Scientist: The surface our binder covers is a largely helical, arginine-rich face of a DUF222 domain-containing protein from Micromonosporaceae.

The target sequence is MTYLRGEALMPANVLHQPRVAFDAARTLVDVCAADDIFAWYGDQLAAVLGPSYQRDLLATRTELTRSQRVDIRNIETGKWRVKLEDVLRTRADIAERLHHLTQSATTRLARE

The starting minibinder, 77 residues long, is MKRGKMTEEDLLEILRKFVEENREEFKKNPDKMKEKVREIVKENYEDVKGENPDDNFEDYFDIIYAYVYYKYLKRGQ

Here is the predicted structure of the unmutated complex.
């Protein structure tokens, strides 16, 4: 800890929530194409956000596989950005957990 | 002049207002109104692209329009 760690330096959810949601949305869509990570990510997502989000993740992966739209990845990214902003607005206490999940997923994706 | 630096938050607020002011036209002429949103995003892209350095304009626009659609058009039925 290289700076004074009062609760005032970075309020958990104020400065980062829109970035947390967008980074998570981009990573989530990338994970949908990574067979070796998908099940782990889905379980973690359910643990952080609840089982309905794992169900929605499965639906996104299906849509990414079935759709013939060239822009489907971008559409799903924008859709998930809204979903994640909404949950962080009402459950701001989970922003750090979602951020850490995103970092873990990014690390696992880079190992491929 | 304020136009020297626009944030993505500023852009999204402009888009929110544009949707609110034109909801009926989005229903009648969705493709036309999507192109108007494209023009607004394009006008401000150089200011906001630094927040999303990996996206080209077309990918950025697709993501932004999907966000606008799911946040304001689908919900505002």

How do they meet?

Colleague: Mainly through the binder's third helix, which lies along the target helix bearing N74, G78 and V82. The binder loop just before it approaches target F22 and R26. All structures here come from models, and the binding effects are computed from those interfaces, not measured. Each variant is compared with the incumbent, the best design so far.

Scientist: Does binding get worse or better with I63F?

Colleague: Much worse, the prediction says. Binder I63, in the third helix, rests against target F22, N74 and T77. With phenylalanine, no reliable bound arrangement emerges. The ring may be too bulky for that space.

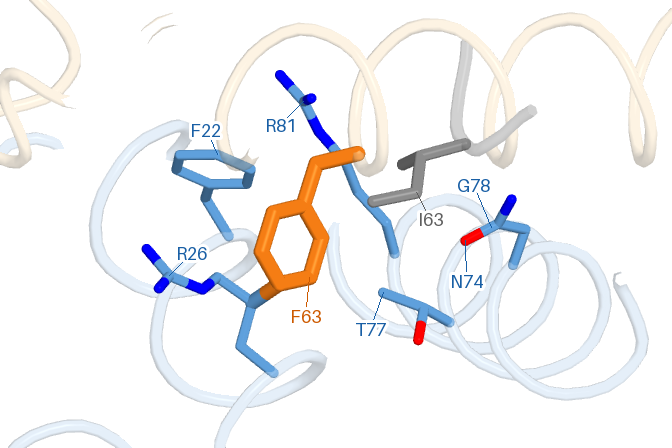
I63F beside target F22, R26, N74, T77, G78 and R81, with the old side chain gray, the new one orange and target residues blue. These views use one predicted model apiece and draw its polar contacts as dashes; only those that persist from model to model count as bonds in the text.

Scientist: Does K17E bind more strongly than the incumbent?

Colleague: Yes, stronger binding is predicted, and it becomes the incumbent. Neither residue at this first-helix position keeps in touch with the target, so contacts don't explain the gain. A more negative binder might suit this positive surface.

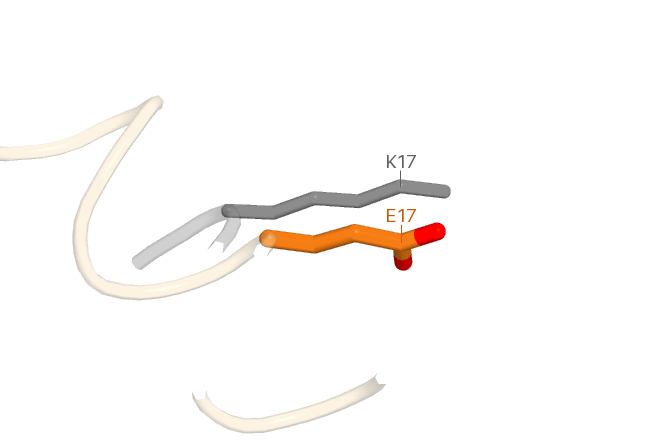
K17E, with no target residue near enough to draw.

Scientist: What's the effect of N52Q, in brief?

Colleague: Strongly negative, as modelled. The binder's loop residue N52 lies against target R26 and hydrogen-bonds to it. Glutamine makes no lasting contact, while binder D55 loses its salt bridge to R26 and binder D59 stops resting on target N74. The amide is the same, so the extra length probably misplaces it.

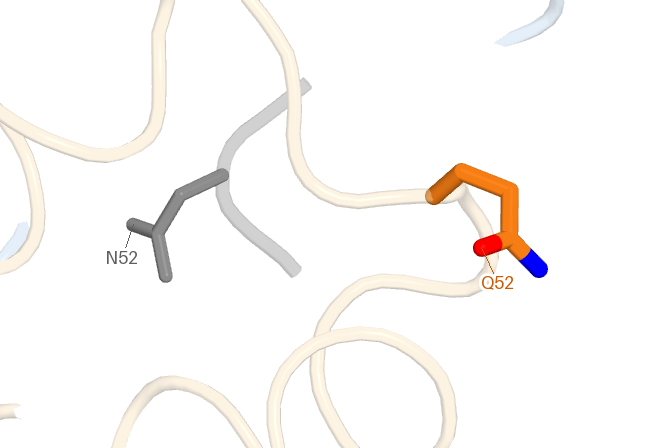
N52Q, with the old binder laid onto the new pose and no target residue within drawing range.

Scientist: Is I63S a gain-of-affinity substitution?

Colleague: No, predicted affinity falls sharply. Isoleucine's fit against target F22, N74 and T77 gives way to a complex that cannot be modelled with confidence. Small, polar serine presumably leaves that space unfilled.

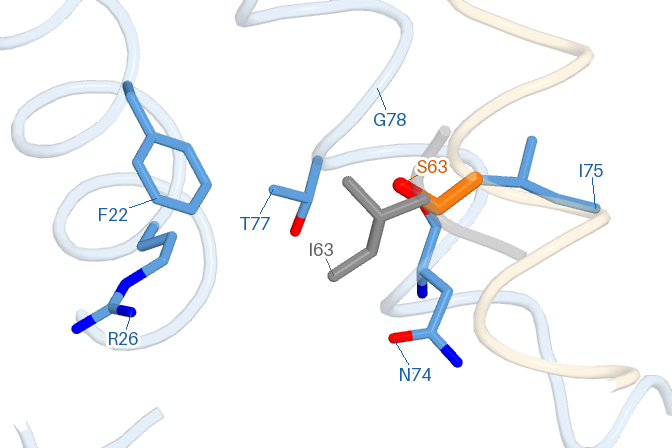
I63S among target F22, R26, N74, I75, T77 and G78.

Scientist: What happens when the binder carries N56T+D62S?

Colleague: Binding is expected to improve, and both are carried forward. Loop position 56 has no stable target contact either way. Binder D62, in the third helix, hydrogen-bonds to target N74 but sits near the like-charged target D71. Serine gives up the bond yet still touches N74, though binder D59 no longer rests against it. Relief of charge repulsion is a plausible reason, but neither substitution is tested alone.

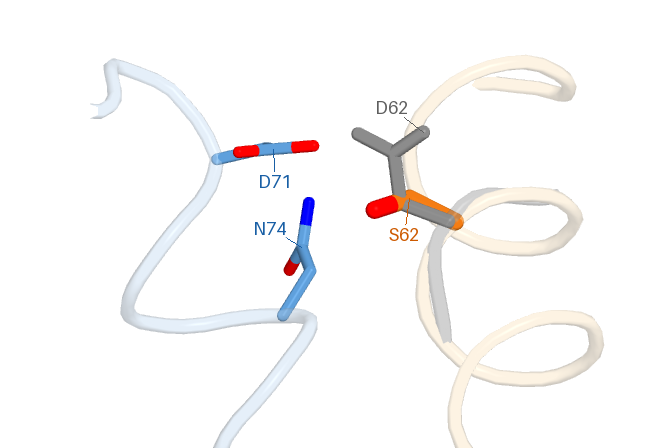
D62S next to target D71 and N74.

Scientist: How would you tag I63A: better, worse or tie?

Colleague: Worse, by a wide computed margin. Alanine only grazes target N74 and G78, losing the packing on F22 and T77. Hydrogen bonds also vanish from binder E51 and N52 to target R19, and from binder D59 to N74. Being nonpolar seems insufficient without isoleucine's volume.

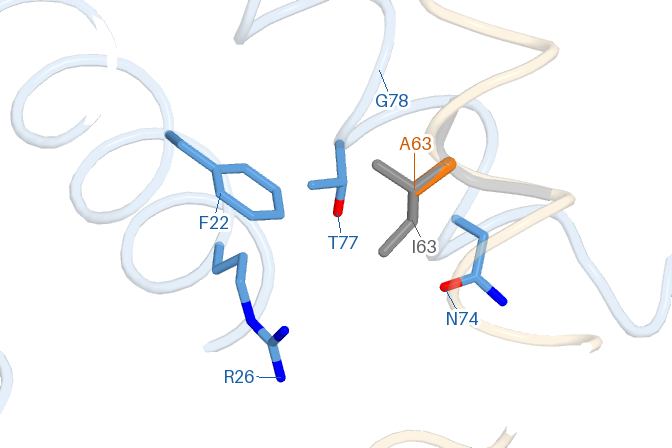
I63A with target F22, R26, N74, T77 and G78.

Scientist: Is binding worse or better with I63T+R75M?

Colleague: Far worse, most likely. Threonine still meets target F22 and T77 and hydrogen-bonds to N74. Methionine, in the binder's tail, gives up arginine's salt bridge with target D86. Binder N52 also loses target R19, and binder A66 loses target G78. A smaller, more polar residue at 63 fits the earlier losses there, but either substitution could be responsible.

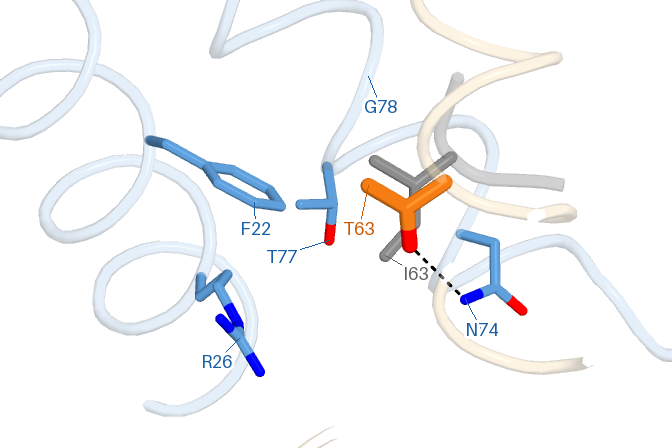
I63T near target F22, R26, N74, T77 and G78.

Scientist: Does N52E strengthen binding over the incumbent?

Colleague: No, modelled binding weakens greatly. In this incumbent, binder N52 hydrogen-bonds to target R19. Glutamate finds no steady partner, and the binder shifts. Also lost are binder E51's backbone bond to R19, binder D55's salt bridge to target R26, and binder A66's contact with target G78. As with glutamine, length may be the trouble, even with a charge that complements arginine.

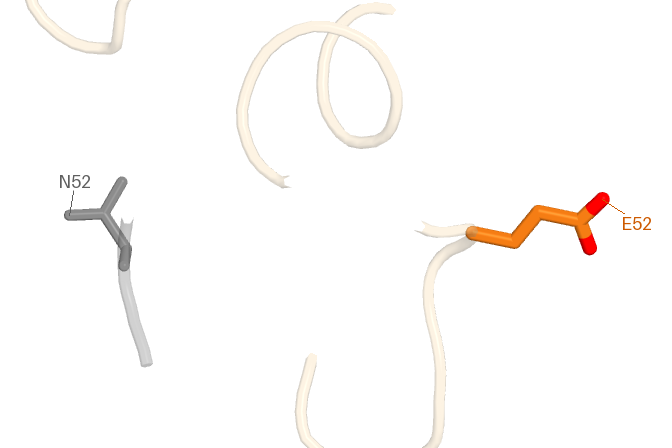
N52E, with the old binder superimposed on the new pose and no target residue close enough to show.

Scientist: In brief, what does E8L+D55H do?

Colleague: The predicted effect is heavily negative. In the first helix, leucine trades E8's salt bridge with target R81 for packing against target P18 and F22. In the loop, histidine replaces D55's salt bridge to target R26 with a hydrogen bond and packing. Binder Y70 gains target I75, but the N52 and A66 contacts with target R19 and G78 disappear. The new contacts apparently don't cover the losses, though the blame can't be divided.

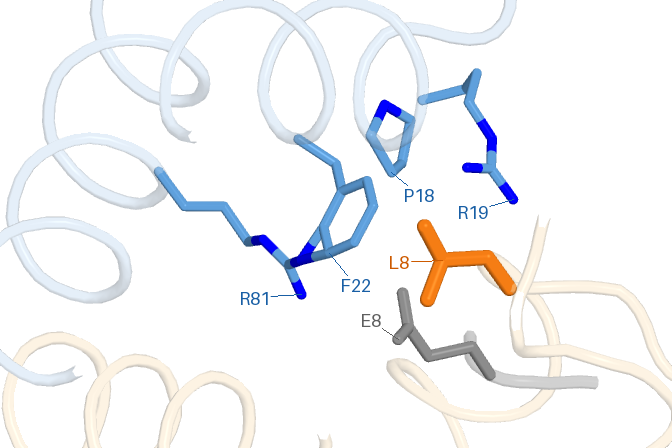
E8L alongside target P18, R19, F22 and R81.

Scientist: Does K71T gain affinity?

Colleague: No, it is predicted to lose a great deal. Binder K71, in the third helix, lies across target V82 and forms a salt bridge with target E85. Threonine merely brushes V82. Lysine's reach and charge seem to outweigh any repulsion from nearby target R89.

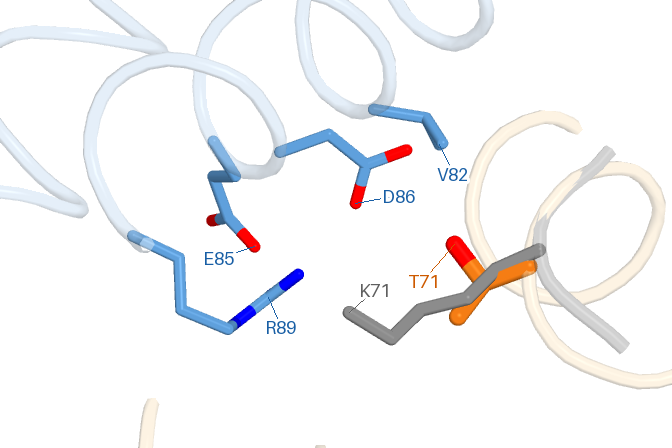
K71T facing target V82, E85, D86 and R89.

Scientist: What happens to binding with P53W?

Colleague: It deteriorates in the model. Binder P53 has no consistent target contact, whereas tryptophan settles against target F22 and R26. However, binder E51 and N52 both lose their hydrogen bonds to target R19. Proline may hold the loop in a shape worth more than the added packing.

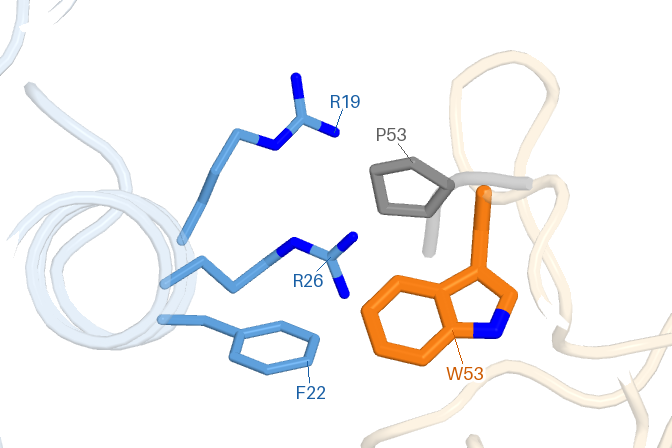
P53W by target R19, F22 and R26.

Scientist: Is N52T better, worse or a tie?

Colleague: Roughly a tie in the predictions, so the incumbent stays. Threonine exchanges the hydrogen bond to target R19 for contact with target F22, while binder E51 gains a salt bridge to R19. That suggests position 52 accepts a short polar side chain without needing one particular bond.

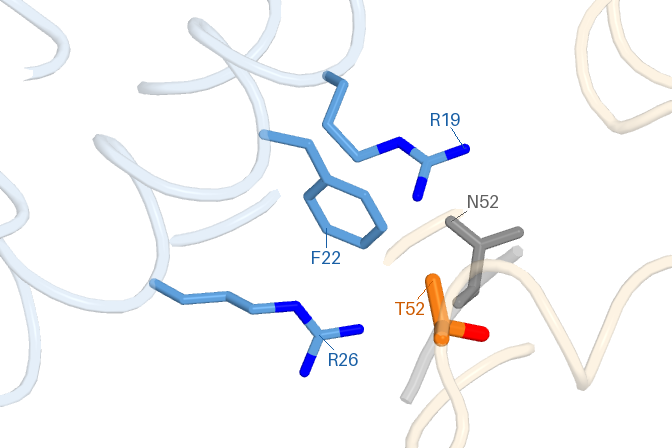
N52T with target R19, F22 and R26.

Scientist: Does A66V make binding worse or better?

Colleague: Much worse, by prediction. At this third-helix position, both residues sit against target I75 and G78, and binder E51 even gains packing and a salt bridge with target R19. The contacts don't explain the loss. Perhaps valine crowds the close approach that glycine allows, or its branching suits the helix less well.

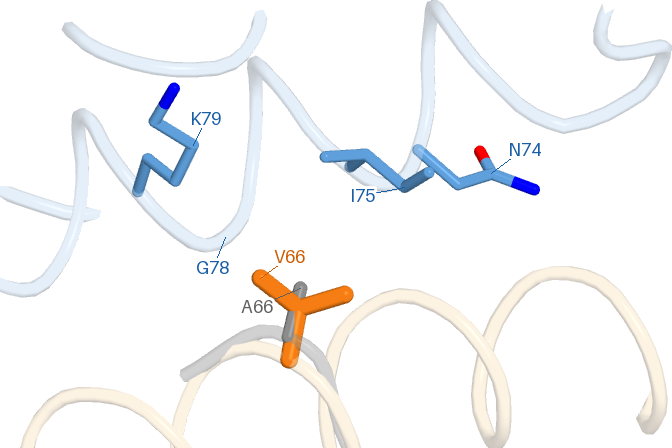
A66V opposite target N74, I75, G78 and K79.

Scientist: Does Y67V bring stronger binding?

Colleague: No, computed binding is far weaker. Binder Y67, also in the third helix, spans target R81, V82 and E85 and hydrogen-bonds to E85. Valine touches target G78, R81 and V82 but loses E85 entirely, and binder N52's bond to target R19 goes too. Tyrosine likely matters for both its broad ring and its polar tip.

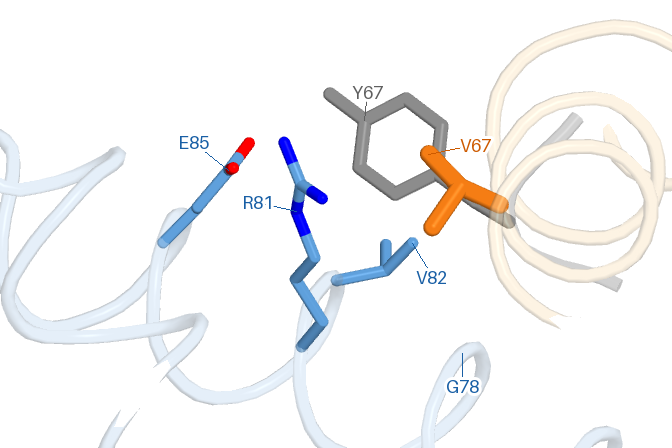
Y67V against target G78, R81, V82 and E85.

Scientist: What's the effect of D55L?

Colleague: Positive, as predicted, making it the new incumbent. Leucine gives up the salt bridge with target R26 and lies against that arginine instead, while neighboring binder D54 takes over the bridge. Arginine has a hydrocarbon stem as well as a charged tip, so the loop may now satisfy both. This also cautions against blaming the E8L+D55H result on losing D55's charge.

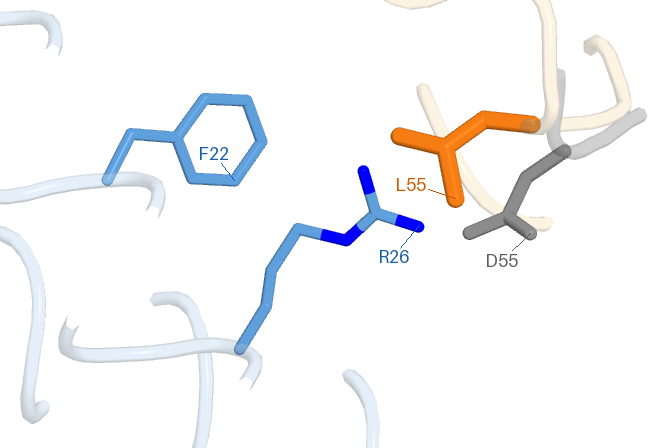
D55L beside target F22 and R26.

Scientist: Does E8S raise affinity?

Colleague: No, predicted affinity drops. Serine scarcely reaches target R81, so the salt bridge goes. Binder E9 picks up target H16 and P18, binder K71 switches its bridge from target E85 to D86, and binder A66 loses target G78. Both variants lacking E8 fare worse, suggesting that its pairing with R81 helps position the binder.

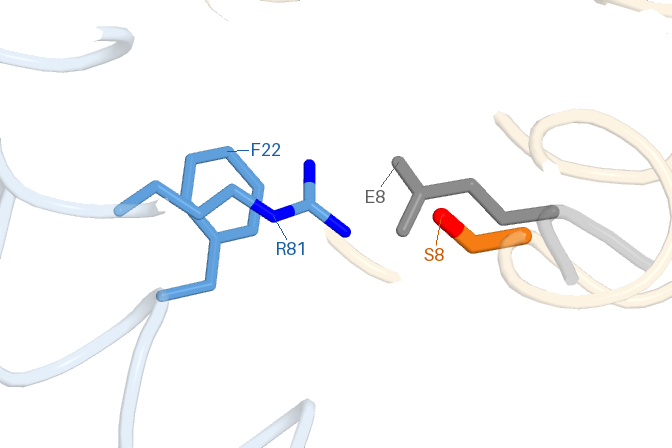
E8S near target F22 and R81.

Scientist: Which design is best overall?

Colleague: The one carrying K17E+D55L+N56T+D62S. It is predicted to bind far better than the start, with a confidently modelled interface.

Its sequence is MKRGKMTEEDLLEILREFVEENREEFKKNPDKMKEKVREIVKENYEDVKGENPDLTFEDYFSIIYAYVYYKYLKRGQ

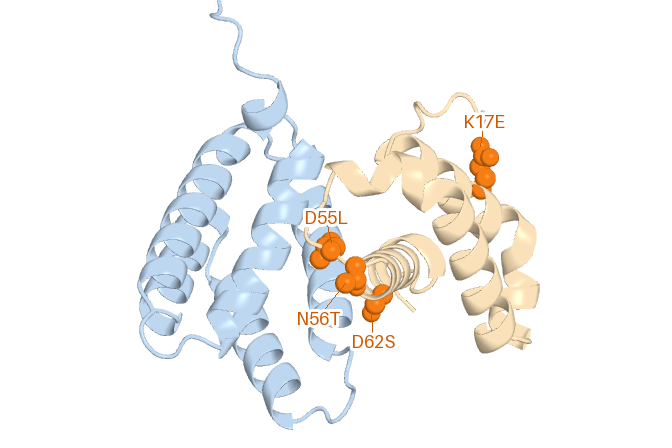
The whole final complex, with the target pale blue, the binder pale orange and side chains that differ from the start as orange spheres.

Scientist: So what does this target want from a binder?

Colleague: The predictions favor a closely fitted third helix. On the binder, that means isoleucine at 63 against target F22, N74 and T77, small alanine at 66 over target I75 and G78, and tyrosine at 67 and lysine at 71 reaching target V82 and E85.

Around that core, they favor binder E8 paired with target R81, a short polar residue at 52, proline at 53, and leucine at 55 with acidic D54 beside it to engage target R26. Glutamate at 17 is favored for unclear reasons, and neutral serine at 62, near target D71, is supported only together with threonine at 56.

They argue against resizing 63, enlarging 66, lengthening 52, or shortening 8, 67 or 71. Added hydrophobic contact looks useful where the surrounding polar pairings survive, and a poor trade where they are lost.